Interviewer: The target is a BolA family transcriptional regulator from Alphaproteobacteria: MPVSYDQISELLTKNMPDAKWELIDMVGDNNHWSLTITSEHFKGKPRVMQHKMVNEALKTILGGDLHALKITTKTEG

The starting antibody Fv, numbered sequentially along each chain: VH: EVQLQESGPSLVKPSQTLSLTCSVTGDSVTDNYWSWIRKFPGNKLEYMGYISDEGNAHYHPSLKSRISITRDTSKNQYYLQLNSVTTEDTATYYCARIQFRYWGQGTSVTVSS VL: DIVLTQSPATLSVTPGDSVSLSCRASQSVSDLLHWYQQKSHESPRLLIKYIKHRASGIPSRFSGSGSGTDFTLSINSVETEDFGMYFCQQAKGANPTFGGGTKLEIK

Co-folded model of the target and the binder:
Amino acid sequence: MPVSYDQISELLTKNMPDAKWELIDMVGDNNHWSLTITSEHFKGKPRVMQHKMVNEALKTILGGDLHALKITTKTEG
Amino acid sequence: EVQLQESGPSLVKPSQTLSLTCSVTGDSVTDNYWSWIRKFPGNKLEYMGYISDEGNAHYHPSLKSRISITRDTSKNQYYLQLNSVTTEDTATYYCARIQFRYWGQGTSVTVSS
Amino acid sequence: DIVLTQSPATLSVTPGDSVSLSCRASQSVSDLLHWYQQKSHESPRLLIKYIKHRASGIPSRFSGSGSGTDFTLSINSVETEDFGMYFCQQAKGANPTFGGGTKLEIK
Repeated sequence: MPVSYDQISELLTKNMPDAKWELIDMVGDNNHWSLTITSEHFKGKPRVMQHKMVNEALKTILGGDLHALKITTKTEG
Repeated sequence: EVQLQESGPSLVKPSQTLSLTCSVTGDSVTDNYWSWIRKFPGNKLEYMGYISDEGNAHYHPSLKSRISITRDTSKNQYYLQLNSVTTEDTATYYCARIQFRYWGQGTSVTVSS
Repeated sequence: DIVLTQSPATLSVTPGDSVSLSCRASQSVSDLLHWYQQKSHESPRLLIKYIKHRASGIPSRFSGSGSGTDFTLSINSVETEDFGMYFCQQAKGANPTFGGGTKLEIK
């Protein structure tokens, strides 16, 4: 199901207020998004746990409306 | 930071092939979608096509018969070839990462006898 | 292709004025509408993404609004560095298109 920029960005702002991110609609269909996200809370965690934190922040739309999300996590910059 | 820079000839004769290079730093050509856009005299911007993170190209239908976009992952570069140019292909050519946050400086190409 | 019509073609203003630039799409582009600034001899610069979200480093005097087919870029209290061309761009589907631009010039 298509998901708007606001649906994703509002969840990130609410659930990960420390994070900085770049969110791109890859093909112009509101259905294939790429997220690059940086958070202090990723430091010291393996990438699997970093991705789980993002998945938890977006859980209300993941697996249902938001089907294709490429996640890239960063601890700095 | 992501940086893009175009290079290639500034003058091309009609019926020849225009070949341009985009050199990318700060990101990998395998990690995103990489586009060519041109600006005609009179300030009209035209999207031309992209190459995907997997190396598959997509072209605007009006150009598909004469355009090719390719890449060299070892040099972190991608390329535009535009065949059978006419004076109507005179423009400033830009490379840009899709969503067009990052653009090259542009390279002016004149097609003239 | 989706046609974007920008108006006016030219705005002549004094620094300190507030302005609105219009972009109208020939069909709905959902939230996939972006705004760019281009100054002479420079590359386009992303100002506003997804109708209303300022790109990183863009001053708060720039704002975007609209929905469906009608979109507006607003500049509150124009500064001297704001003069130049402004383009809207839709990103719906495989073939992005740009508007014809609005020239913001000093008068």

Designer: All structures and outcomes here come from computation, not experiment.

Interviewer: VH I98 grazes target M26. Is predicted binding diminished in the I98H variant?

Designer: No, it is enhanced, and this becomes the reference. Histidine also only grazes M26, so the contacts don't explain the gain.

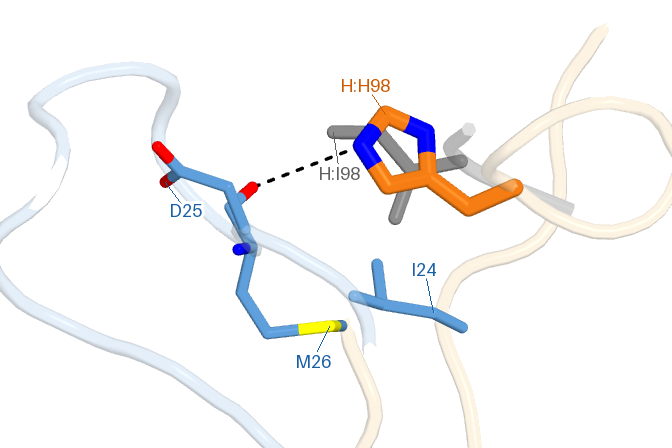
VH I98H near target I24, D25 and M26, with the old side chain gray, the new orange and the target blue. These views use one predicted model apiece and draw its polar contacts as dashes; the text goes by what most predictions agree on, which may be fewer bonds.

Interviewer: Next come VH N32M, Y33F and Q99G with VL L32N. Beforehand, VH N32 grazes target M26, Y33 packs against it, Q99 rests on target I24, and VL L32 on target D25 and G28. Gain or loss?

Designer: A predicted gain, and the new reference. VH M32, F33 and H98 pack around M26, G99 only brushes I24, and VL N32 hydrogen-bonds to D25. Greasy contacts for methionine and a polar partner for aspartate plausibly help, though no swap is isolated.

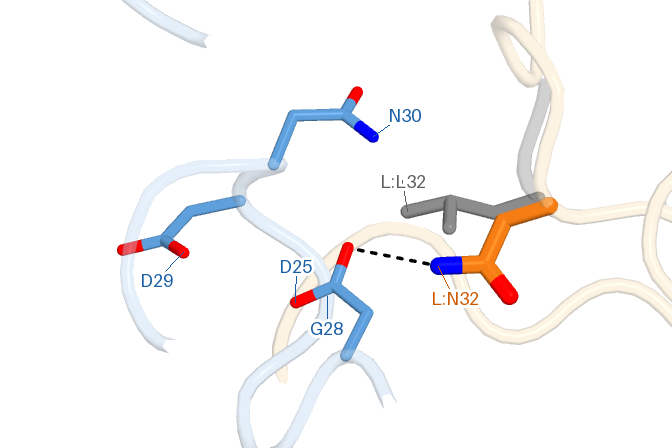
VL L32N beside target D25, G28, D29 and N30.

Interviewer: Take VH M32V and H98V with VL N32K and Y50N. VH M32 and H98 hold target M26, H98 also bonding its backbone. VL N32 bonds target D25, while Y50 covers target Y5, D25 and W33 and bonds D25's backbone. Would this mature affinity?

Designer: No, predicted affinity erodes sharply. VL K32 makes a salt bridge with D25, but those backbone bonds vanish, VL N50 keeps only Y5, and VL S30 and D31 lose their hydrogen bonds. Those losses probably outweigh the new attraction.

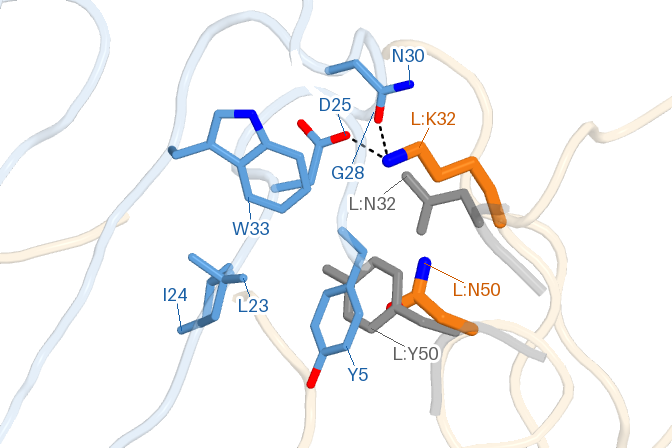
VL Y50N and N32K near target Y5, D25, N30 and W33.

Interviewer: VH N56 has no steady target contact. Is N56D predicted to bind more strongly?

Designer: No, it appears comparable. The aspartate finds no partner either, and the reference stands.

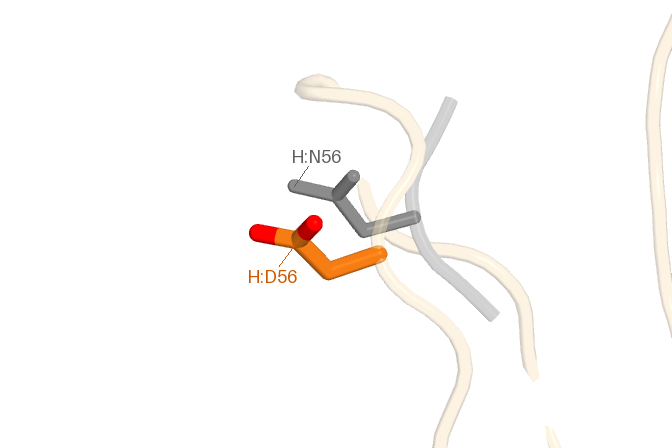
VH N56D, with no target residue close enough to draw.

Interviewer: VH V29 also lies off the target. Should I expect V29I to change binding?

Designer: Expect it to stay intact. Isoleucine makes no contact, and although VH M32 now reaches target I24, the swap isn't kept.

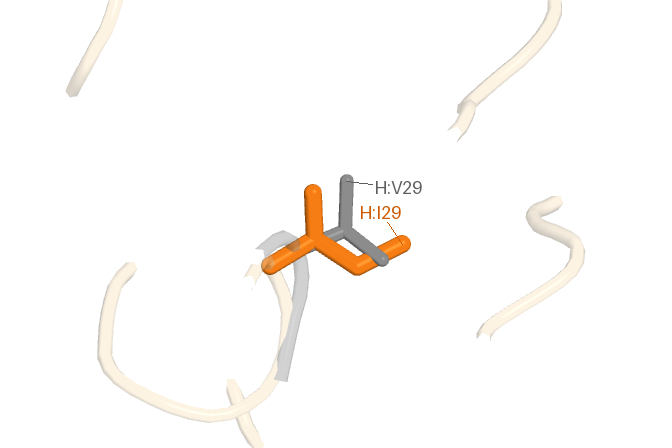
VH V29I, with no target residue within drawing range.

Interviewer: VH F33 lies against target M26. Does F33Y diminish binding?

Designer: No, predicted binding is undiminished, and the reference stays. Either ring meets M26, so the hydroxyl seems unimportant.

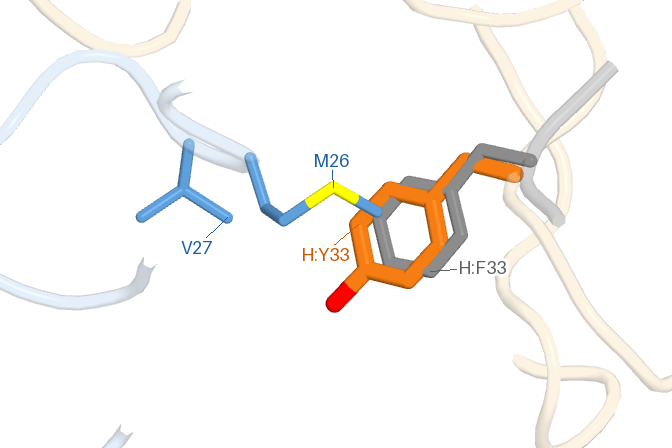
VH F33Y beside target M26 and V27.

Interviewer: Now VH F33P and Y50H with VL N32T and Y50F. VH F33 contacts target M26, VH Y50 skims target V27, and both VL residues hydrogen-bond to target D25. Gain or loss?

Designer: A large predicted loss. VH P33 still meets M26, but M32 slips off it and H50 touches nothing steadily. VL F50 keeps target Y5 and W33 but lacks the bonding hydroxyl, and T32 only grazes D25 and target N30. Leaving D25 without these bonds may contribute.

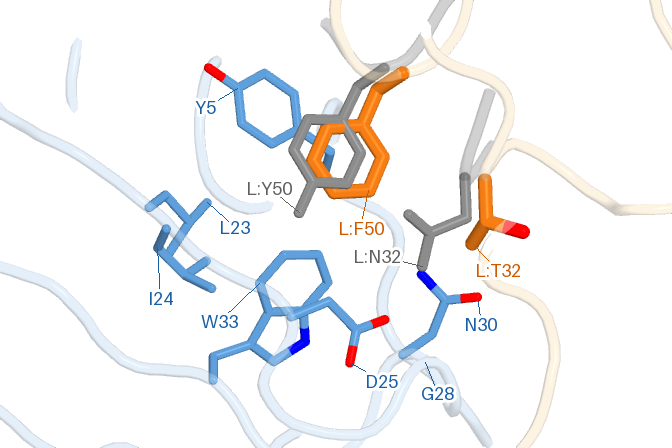
VL Y50F and N32T near target Y5, D25, N30 and W33.

Interviewer: VH D53 forms a salt bridge with target K70. Is D53E affinity-maturing?

Designer: No, predicted affinity stays flat, so D53 remains. Glutamate keeps the bridge, suggesting either length works.

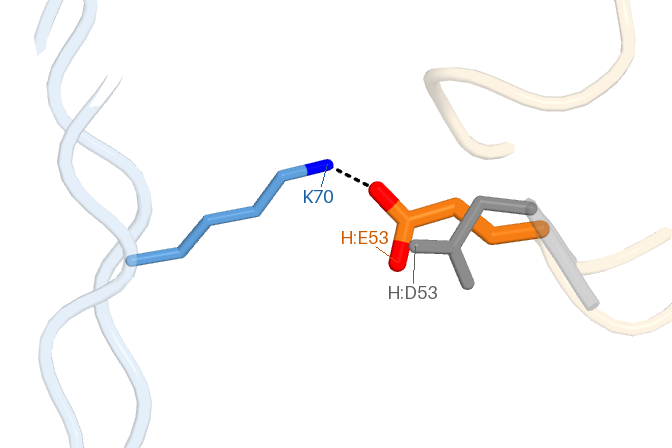
VH D53E beside target K70.

Interviewer: Consider VH F33Y, S52D, H98I and R101E. F33 and H98 contact target M26, while S52 and R101 have no steady partner in this reference. Is stronger binding predicted?

Designer: No, it appears comparable, and nothing is kept. Y33 still meets M26, and I98 trades the backbone bond for packing on target I24 as well as M26. D52 touches nothing, E101 nears the like-charged target E22, and VH D53 loses its bridge. The extra packing may offset those costs.

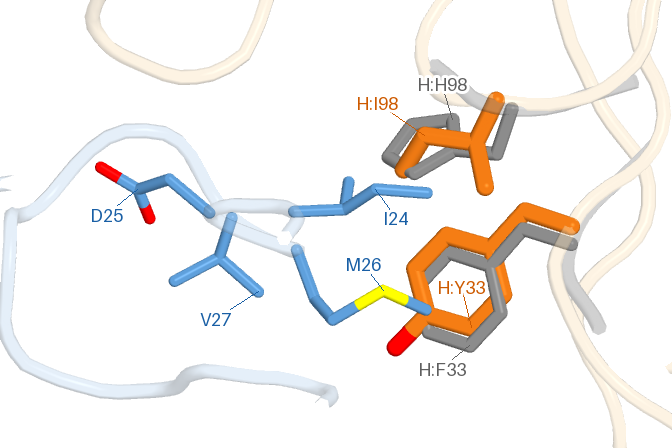
VH H98I and F33Y near target I24, D25, M26 and V27.

Interviewer: What about VH D31Y and G99S with VL H53V and G93M? VH D31 has a backbone bond to target K70, and G99 brushes target I24. VL H53 rests on target Y5 and bonds target D6, and G93 pairs backbone to backbone with target G28. Will binding change?

Designer: Yes, much for the worse in the prediction. VH S99 packs against I24, VL V53 against Y5 and M93 against target V27, but the bonds to K70, D6 and G28 disappear. Packing seems a poor replacement for them.

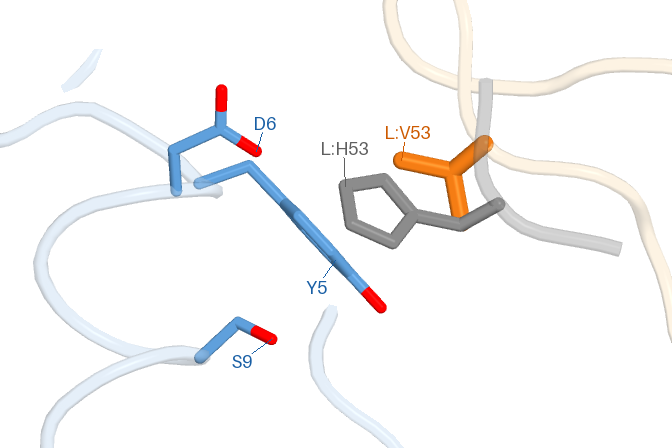
VL H53V beside target Y5, D6 and S9.

Interviewer: Next, VH M32V, Y50N and G99V with VL Y50F. VH M32 holds target M26, VH Y50 and G99 skim target V27 and I24, and VL Y50 bonds target D25's backbone. Is binding diminished?

Designer: Yes, greatly, as modelled. VH V32 meets I24 instead of M26, N50 loses contact, V99 touches only lightly, and VL F50 lets go of D25. Every variant replacing VL Y50 so far fares badly, which implicates its hydroxyl, though other swaps always accompany it.

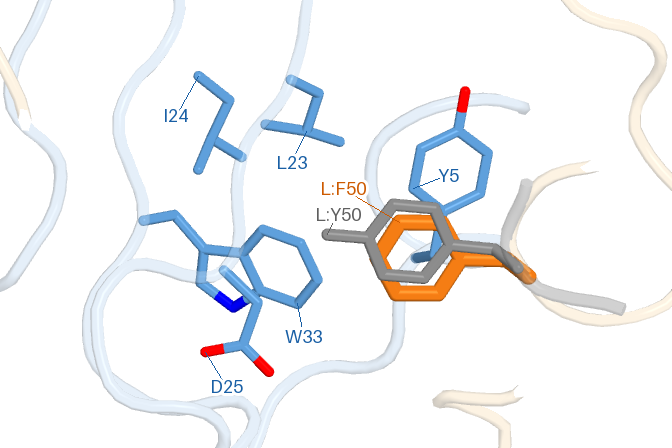
VL Y50F near target Y5, D25 and W33.

Interviewer: Take VH H98F and Y102L with VL S30N and A91L. VH H98 bonds target M26's backbone and Y102 grazes target E22. VL S30 bonds target N30 and A91 grazes target G28. Gain or loss?

Designer: A large predicted loss. VH F98 packs without bonding, L102 loses contact, and the new VL side chains only brush the target. VL N32 and G93 also lose their bonds, so added bulk may unsettle the fit around the target's loop.

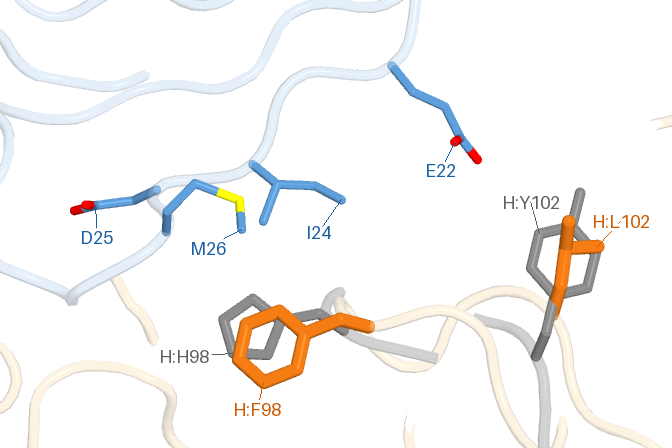
VH H98F and Y102L near target E22, I24, D25 and M26.

Interviewer: Now VH H98I with VL S30D, D31Y and A94R. VH H98 bonds target M26, VL S30 and D31 bond target N30, D31 also bonds target Y5's backbone, and A94 skims target V27. Does affinity mature?

Designer: No, predicted affinity erodes. VH I98 packs against target I24 and M26. VL Y31 rests on target S4, while D30 and R94 merely brush N30 and V27. H98I appeared earlier in a neutral variant, so the lost VL bonds are likelier causes.

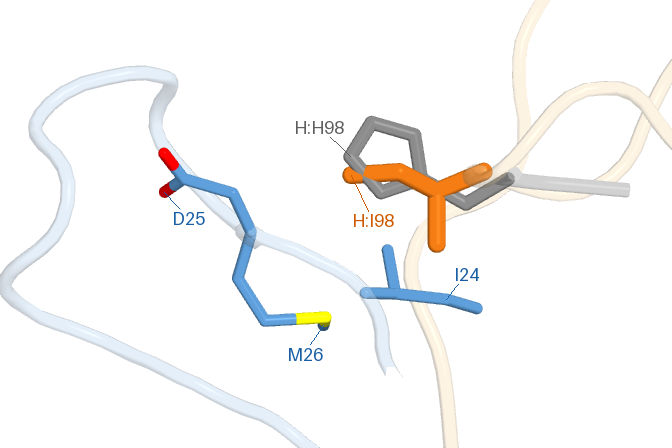
VH H98I beside target I24, D25 and M26.

Interviewer: VL H53 rests on target Y5 and bonds target D6. Is H53S alone predicted to bind more strongly?

Designer: No, more weakly. Serine touches and hydrogen-bonds to Y5 but gives up D6, presumably lacking histidine's reach.

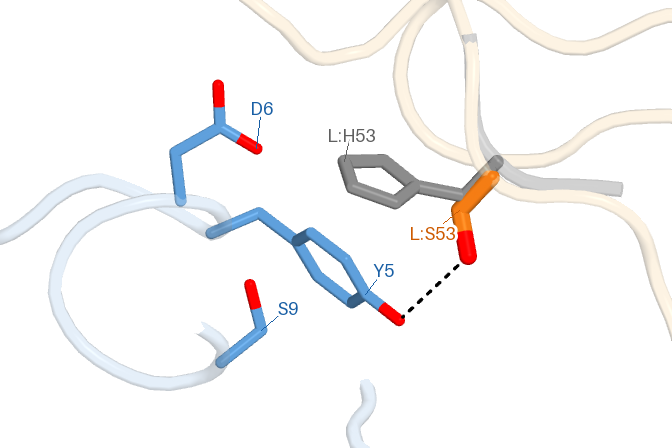
VL H53S beside target Y5, D6 and S9.

Interviewer: VH H98 packs against target M26 and bonds its backbone. Should H98F alone leave binding intact?

Designer: No, the prediction worsens. Phenylalanine keeps the packing but cannot make that bond, and VL G93 loses its link to target G28. Histidine's compact, polar ring seems a better fit.

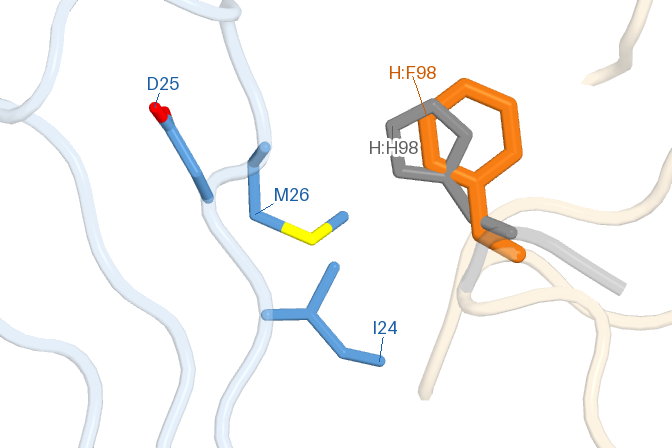
VH H98F beside target I24, D25 and M26.

Interviewer: VL D31 bonds target N30 and the backbone of target Y5. Does D31K diminish binding?

Designer: Yes, predicted binding falls. Lysine only grazes target D6, and VL S30 also loses N30. Despite the nearby target acids, this spot seems to need a hydrogen-bond acceptor rather than a positive charge.

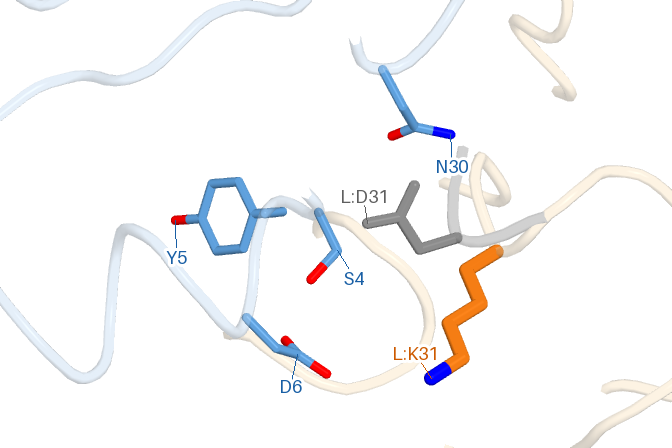
VL D31K near target S4, Y5, D6 and N30.

Interviewer: Consider VH V29I and R101L with VL A94T and P96S. Only VL A94 touches the target, lightly, at V27. Gain or loss?

Designer: A predicted gain, and the new reference. VL T94 still skims V27, and the others make no steady contact. VH M32 adds target I24, as it did with the neutral V29I alone, and VL D31 nears the like-charged target D25. These contacts don't explain the improvement.

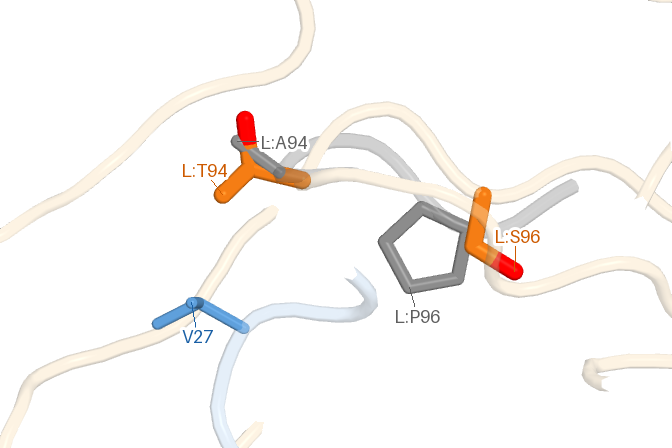
VL A94T and P96S near target V27.

Interviewer: Which design is best overall?

Designer: That one, with a confidently modelled interface and far better predicted binding than the start. It carries VH V29I, N32M, Y33F, I98H, Q99G and R101L, plus VL L32N, A94T and P96S: VH: EVQLQESGPSLVKPSQTLSLTCSVTGDSITDMFWSWIRKFPGNKLEYMGYISDEGNAHYHPSLKSRISITRDTSKNQYYLQLNSVTTEDTATYYCARHGFLYWGQGTSVTVSS VL: DIVLTQSPATLSVTPGDSVSLSCRASQSVSDNLHWYQQKSHESPRLLIKYIKHRASGIPSRFSGSGSGTDFTLSINSVETEDFGMYFCQQAKGTNSTFGGGTKLEIK

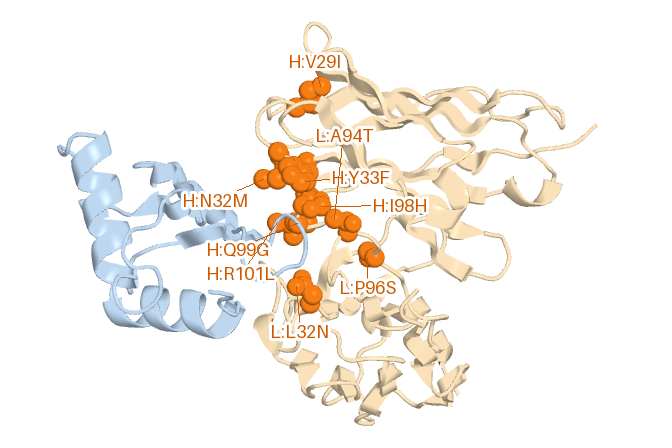
The final complex, with the target pale blue, the binder pale orange and changed side chains as orange spheres.

Interviewer: What does this target want from a binder?

Designer: The predictions favor hydrophobic cover for target I24, M26 and V27, from methionine at VH 32 and either phenylalanine or tyrosine at VH 33, with VH H98 bonding M26's backbone.

They also favor a polar VL network. Y50 covers target Y5 and W33 and joins N32 in bonding target D25. S30 and D31 hold target N30, H53 reaches target D6, and G93 pairs with target G28. Salt bridges join VH R97 to target E22, VL K52 to target D6, and either acid at VH 53 to target K70.

They disfavor phenylalanine at VH 98, lysine at VL 31, serine at VL 53 and, less certainly, replacing VL Y50. Above all, they discourage trading several hydrogen bonds for extra packing or charge.